# Reshaping a minibinder against a stress-response A/B barrel protein

The surface this binder covers is a stretch of helix and the loops beside it, on a stress-response A/B barrel domain-containing protein from Pseudomonadota. The binder has 76 residues and meets this surface with two helices.

Target sequence: MIKHLVFLRYASDTGQDVKDAIIRDLGALQGEIDGILAFGHGPNLSPEVPVVHGFLDMFWFDFKEISARDAYLENETHKAIGSRINAAAEGGIAGVFVCDIQV

Starting binder: NNPNLTGLERRRLETAVDVYENAIGGFTDAITELSRELAASSSREKRAALIKRIARVKRNRTTATADLGETLQALS

Structure prediction before any mutation:
Amino acid sequence: MIKHLVFLRYASDTGQDVKDAIIRDLGALQGEIDGILAFGHGPNLSPEVPVVHGFLDMFWFDFKEISARDAYLENETHKAIGSRINAAAEGGIAGVFVCDIQV
Amino acid sequence: NNPNLTGLERRRLETAVDVYENAIGGFTDAITELSRELAASSSREKRAALIKRIARVKRNRTTATADLGETLQALS
């Protein structure tokens, strides 16, 4: 199983409506892409502020296997959502941190 | 086409191209939409905020464009 973890540092001018729409559209990928086992999201509740680096939001997908994670990366709907995330993030892609692990 | 790249190194650079191109497209679309909002707004405070946001996204696009250029050079 692959955990795809994404941490977001949104720009201060990014409205909650934009963030909510991104999460809604990501969740809808579960109906479009085979091999997604779970999707979740939430605020970063860590009190360790100096090591949060402003990454206050996150989401994750659990994929059955690497091939499902790769299909997600190539999916055009996902790429369009990714473009919207990059435009909303502080510093562009510098406000997006991605970590994939096998469990 | 750089003949000194391993298959893994080439795949990583090609993935980086995809990431940068997707980001640049998103910044360009955002600038277009924000510029449309600016043209339609009469609020001084809203206009000032839109101008600042457009400038930020333009800087982010400039950075991603430079990174894309470096990545393409490494592939060539």

Every structure here, like every gain, loss or unchanged result, is estimated by computation rather than measured. Each mutant is made from the running best, initially the starting binder, and compared with it. A substitution is carried forward only if it brings a predicted gain.

## Around the end of the target's helix

What does F27→I do in the binder's first helix? It gives a predicted loss. F27 rests against the target's N86, A87 and G92, whereas the isoleucine mutant cannot be placed reliably. A smaller, branched side chain may cover this patch less well than a flat ring.

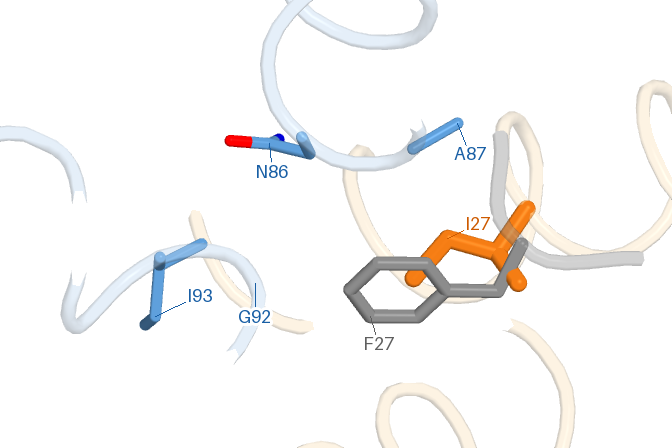
F27→I near target N86, A87, G92 and I93, with the old side chain gray, the new one orange and target residues blue. Here and below, any dashes link polar atoms that lie close in one sampled model; some don't hold up in repeat predictions, and the text doesn't count them.

How does N60→E fare in the second helix? This mutant is less likely to bind, by the model. N60 lies against the target's G91 and G92, and with glutamate the binder's position becomes uncertain. Glycines offer mostly backbone, so the added charge probably finds little to balance it.

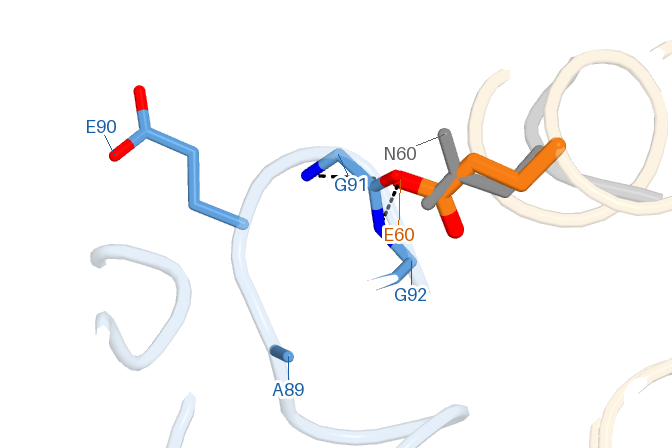
N60→E beside target A89, E90, G91 and G92.

What about R56→M, also in the second helix? The result is a predicted loss. Arginine forms a salt bridge with the target's D13, while methionine only grazes A11 and D13, which suggests that the positive charge matters.

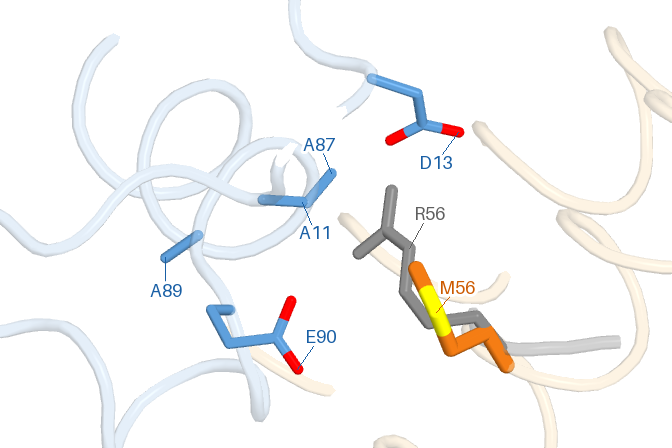
R56→M with target A11, D13, A87 and A89.

What follows from N22→S in the first helix? By the model, binding becomes less likely. N22 leans on the target's K79 and hydrogen-bonds to its backbone and to S83. Serine, apparently too short, holds no lasting contact. The binder's A23 also leaves target N86, and the loss comes even though binder D18 no longer sits near the like-charged target E74.

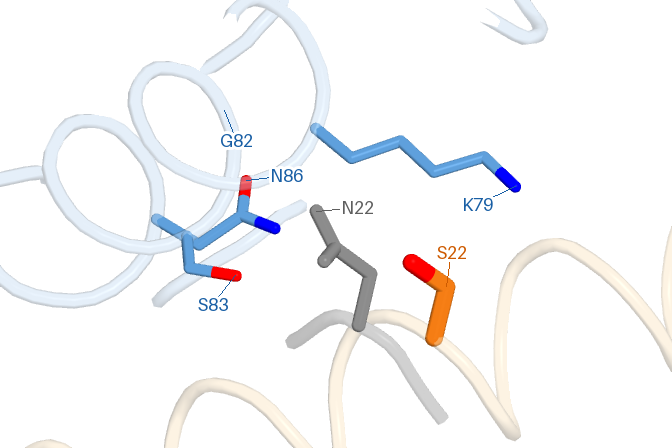
N22→S alongside target K79, G82, S83 and N86.

How does an aromatic ring do, in R56→F? It brings a large predicted loss. No dependable arrangement of the complex emerges, so the ring's contacts are unknown, but phenylalanine cannot reproduce the salt bridge to target D13.

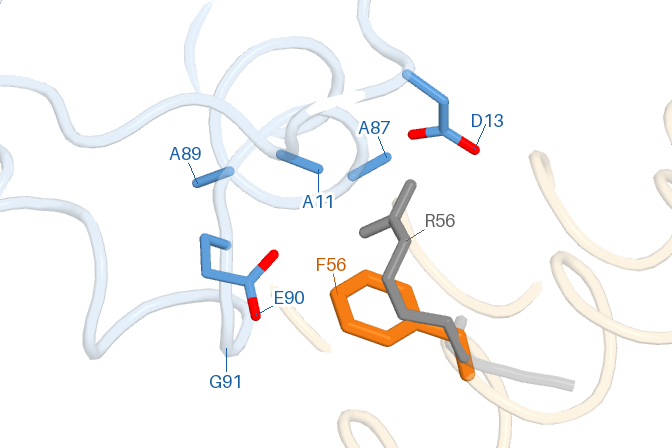
R56→F among target A11, D13, A87, E90 and G91.

## Along the binder's first helix

What happens when G26→V adds a side chain? The mutant is far less likely to bind, by the model. Glycine just brushes the target's S83 and A87, and with valine the binder has no clear placement. A branched group may be too bulky where the helices approach.

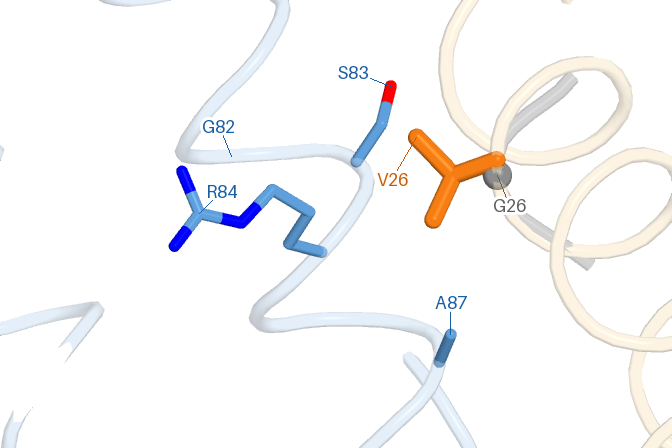
G26→V laid onto the earlier design's pose, with target G82, S83, R84 and A87.

What is the effect of L8→E? The prediction is essentially unchanged. Neither leucine nor glutamate keeps in touch with the target, which probably explains why such different chemistry is tolerated. The running best keeps L8.

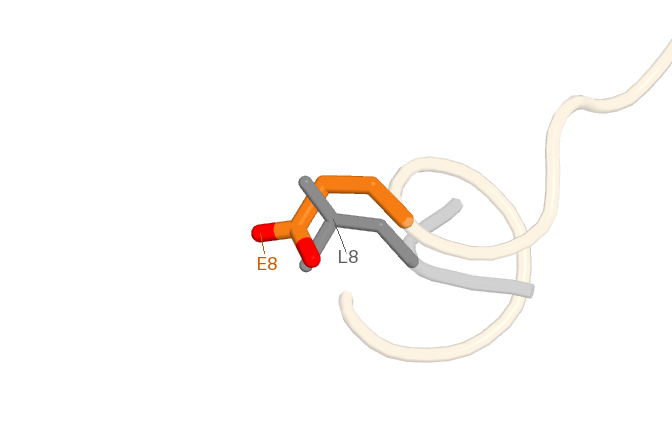
L8→E, with no target residue close enough to draw.

And an acidic group further along, with A23→D? That is a predicted loss. Alanine sits against the target's N86, and aspartate keeps that contact and adds a hydrogen bond, while binder R56 gains one to the backbone of target A87. However, binder Y20 leaves target I93, and the backbone of binder N22 loses its bond to target S83. The new bonds seem not to repay the disturbance nearby.

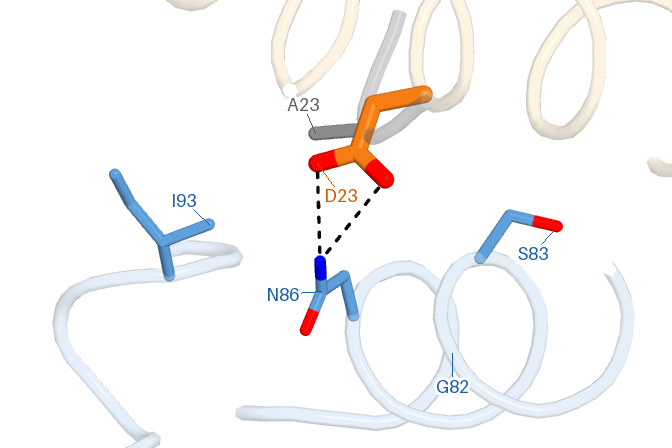
A23→D facing target G82, S83, N86 and I93.

How does the polar substitution G26→N turn out? The predicted loss is large. Glycine's light touch on target S83 and A87 gives way to a complex that cannot be modelled with confidence. Asparagine can form hydrogen bonds but, like valine, may need more room than it finds.

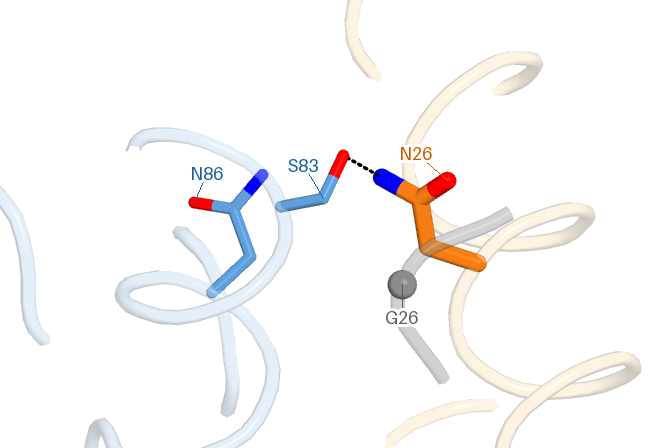
G26→N next to target S83 and N86.

What does N22→W make of the site beside the target's helix? It produces a predicted gain and becomes the running best. Like asparagine, tryptophan contacts target K79 and hydrogen-bonds to its backbone and to S83, but it also spreads over G82 and N86. This wider coverage plausibly explains why it succeeds where serine falls short.

Elsewhere, binder R56 gains a bond to the backbone of target A87, and binder D18 is no longer close to target E74. Binder A23 loses its packing on target N86, and binder R53 its salt bridge to target D13.

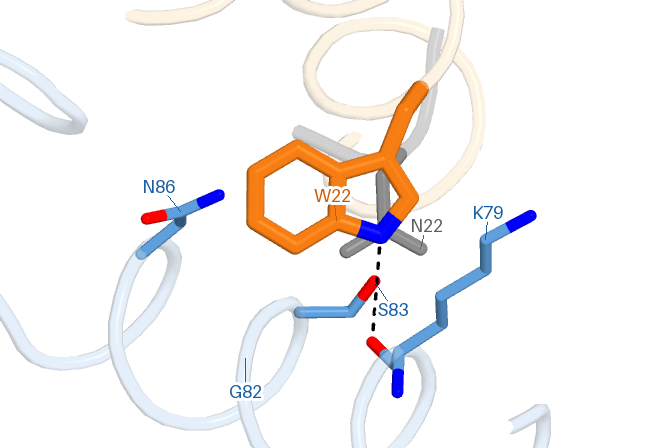
N22→W with target K79, G82, S83 and N86.

With W22 in place, what comes of G26→S? This mutant is more likely to bind, by the model, and S26 joins the running best. Glycine only skims target S83, whereas serine nestles against S83 and N86 and hydrogen-bonds to both. The salt bridge from binder R53 to target D13 also returns. Serine seems small enough to fit the gap, although valine and asparagine were tried before W22 arrived, so the comparison is imperfect.

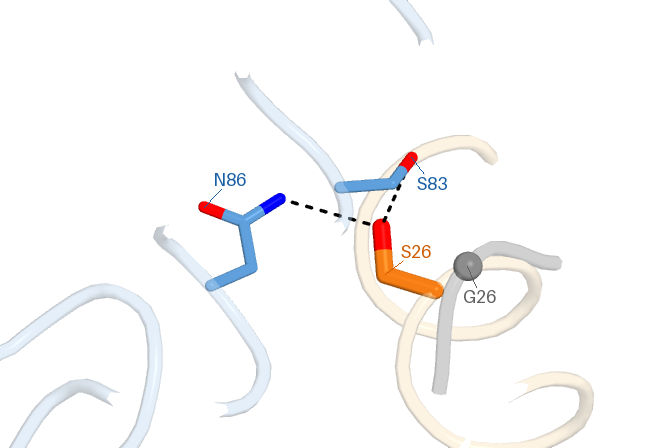
G26→S opposite target S83 and N86.

## Between the target's D13 loop and A87

How does R56→M behave in this new setting? It causes a large predicted loss. Arginine now lies against target A11, pairs with D13 and hydrogen-bonds to the backbones of A87 and A89. Methionine retains only the A11 contact, and binder S26 stops packing against target N86. Binder R53 picks up the bond to A87, apparently without making up the difference.

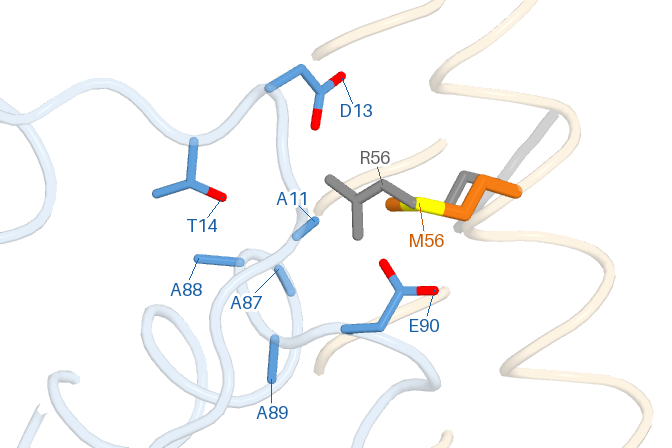
R56→M surrounded by target A11, D13, T14, A87 and A89.

What does a hydroxyl contribute in A30→S, on the first helix? The model sees little difference, and A30 stays. Both side chains make only glancing contact with target A87, and serine gains no hydrogen bond to the target.

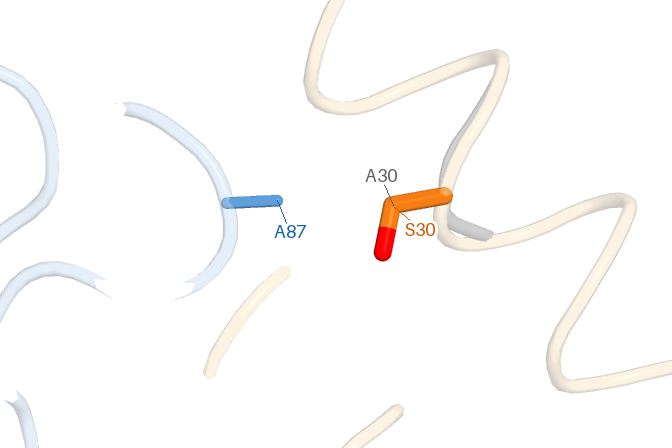
A30→S beside target A87.

What about R56→Y, which offers a ring and a hydroxyl? Binding is much less likely, by the model. Tyrosine hydrogen-bonds to target E90 and the backbone of G91 but gives up arginine's contacts with A11, D13, A87 and A89. Binder W22 and S26 also lose their packing on target N86. Bonds to other partners appear to be a poor exchange for arginine's network.

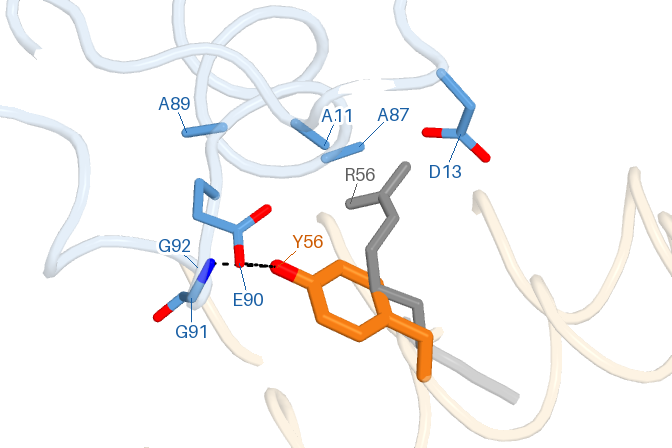
R56→Y with target D13, A87, A89, E90 and G91.

Where does the aliphatic substitution R56→L lead? It leads to a large predicted loss. Leucine has no persistent contact with the target, binder W22 slips off target N86, and binder R53 trades its backbone partner from target D13 to A87. Taken together, the replacements at 56 suggest that the site needs arginine's combination of reach, charge and hydrogen-bond donors.

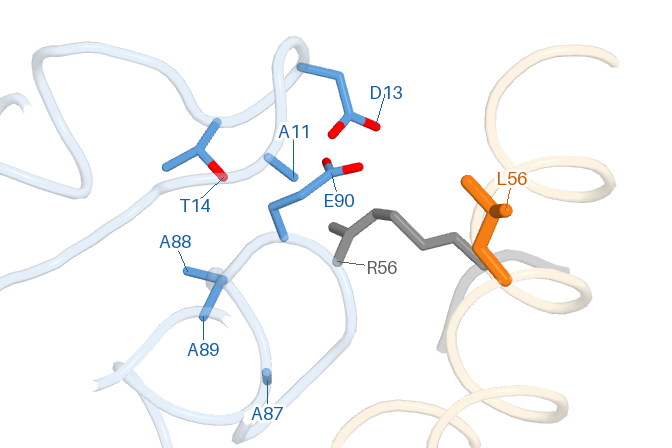
R56→L near target A11, D13, T14, A87 and A89.

## The target's N86, A87 and I93

What happens with A23→E in the first helix? The model predicts a large loss. In the running best, alanine only lightly meets target N86 and I93, and the glutamate mutant has no trustworthy placement. Since aspartate also loses, this spot probably has little tolerance for negative charge, extra bulk or both.

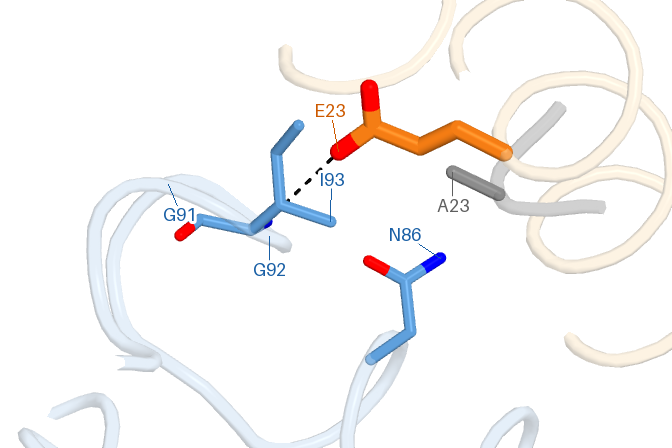
A23→E facing target N86, G91, G92 and I93.

One helical turn earlier, how does V19→S fare? It is less likely to bind, by the model. Valine grazes target I93, and serine makes no regular contact. On the other helix, R53 loses its salt bridge to target D13 and R56 its bond to the backbone of target A89. The slight local contact does not readily explain these distant changes.

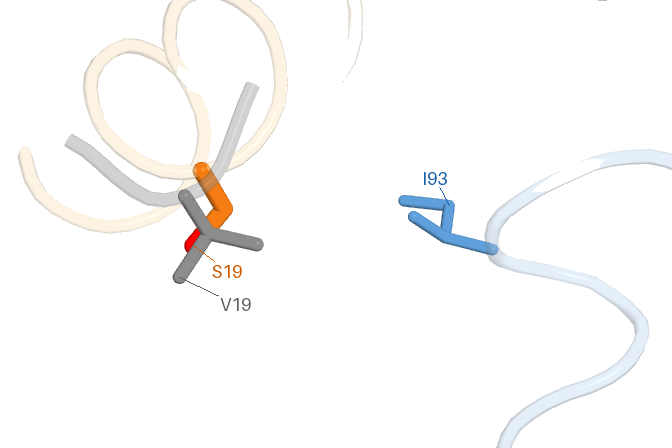
V19→S near target I93.

What does V57→Q do in the second helix? It yields a predicted gain, and Q57 joins W22 and S26 in the running best. Valine scarcely reaches target A87, while glutamine settles against it and hydrogen-bonds to its backbone. The longer side chain seems to deliver its amide without disturbing neighbouring contacts.

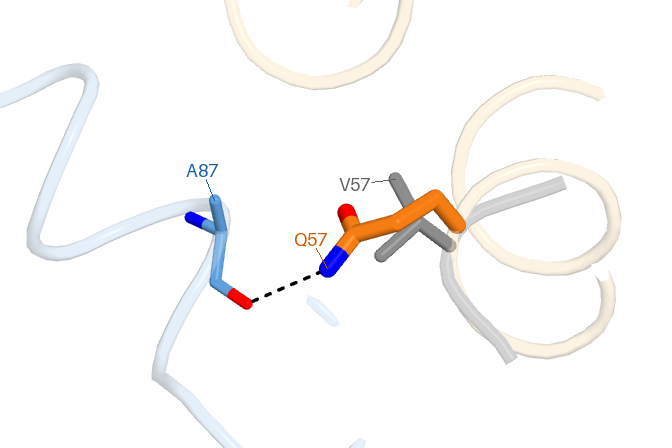
V57→Q next to target A87.

How does F27→L, which keeps the position hydrophobic, compare? By the model, it is far less likely to bind. Leucine keeps phenylalanine's contact with target N86 but loses A87 and G92. Binder W22 loses its hydrogen bonds to target K79 and S83, and binder S26 its packing on N86, although the backbone of binder A23 gains a bond to N86. As with isoleucine, hydrophobicity alone seems unable to replace the ring's breadth.

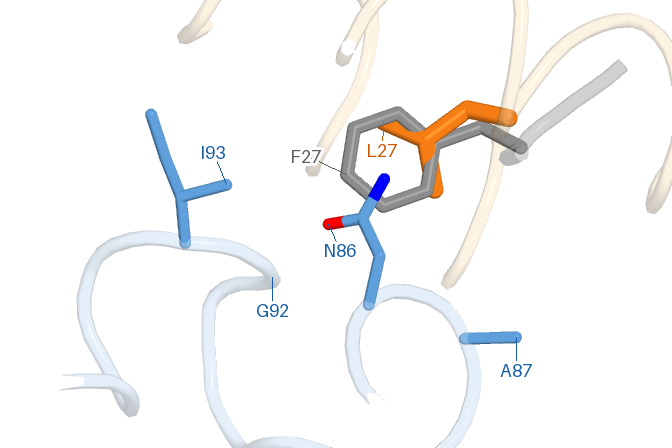
F27→L with target N86, A87, G92 and I93.

## The interface as a whole

The overall best design is N22→W/G26→S/V57→Q, a large predicted gain over the start, with a confidently modelled interface.

Final sequence: NNPNLTGLERRRLETAVDVYEWAIGSFTDAITELSRELAASSSREKRAALIKRIARQKRNRTTATADLGETLQALS

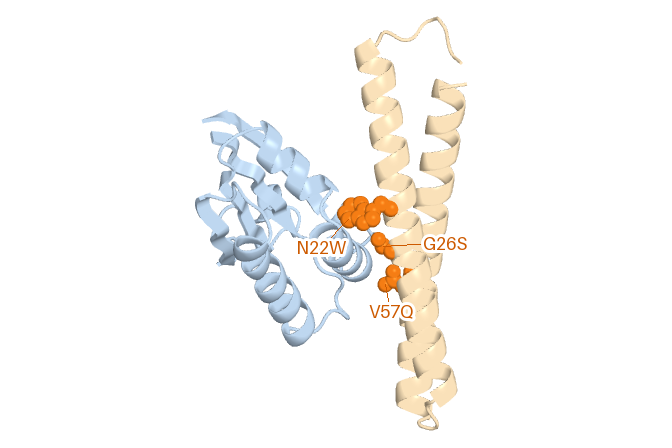
The whole final complex, with the target pale blue, the binder pale orange and the side chains of N22→W/G26→S/V57→Q as orange spheres.

On the binder's first helix, the predictions favor broad aromatic side chains around a small polar one. Tryptophan at 22 covers target G82 and N86 while bonding to K79 and S83, serine at 26 bonds to target S83 and N86, and phenylalanine at 27 spans target N86, A87 and G92. Binder Y20, never varied, rests on target I93.

On the second helix, they favor long hydrogen-bond donors: arginine at 56 to link target D13 with the backbones of A87 and A89, and glutamine at 57 to reach the backbone of A87. Binder R53 adds contact with target D13, and binder N60 with target G91 and G92.

The predictions argue against uncharged replacements at 56, aliphatic ones at 27, acids at 23 or 60, valine or asparagine at 26, and serine at 19 or 22. They favor a new hydrogen bond when its side chain fits the available space and the surrounding contacts largely survive.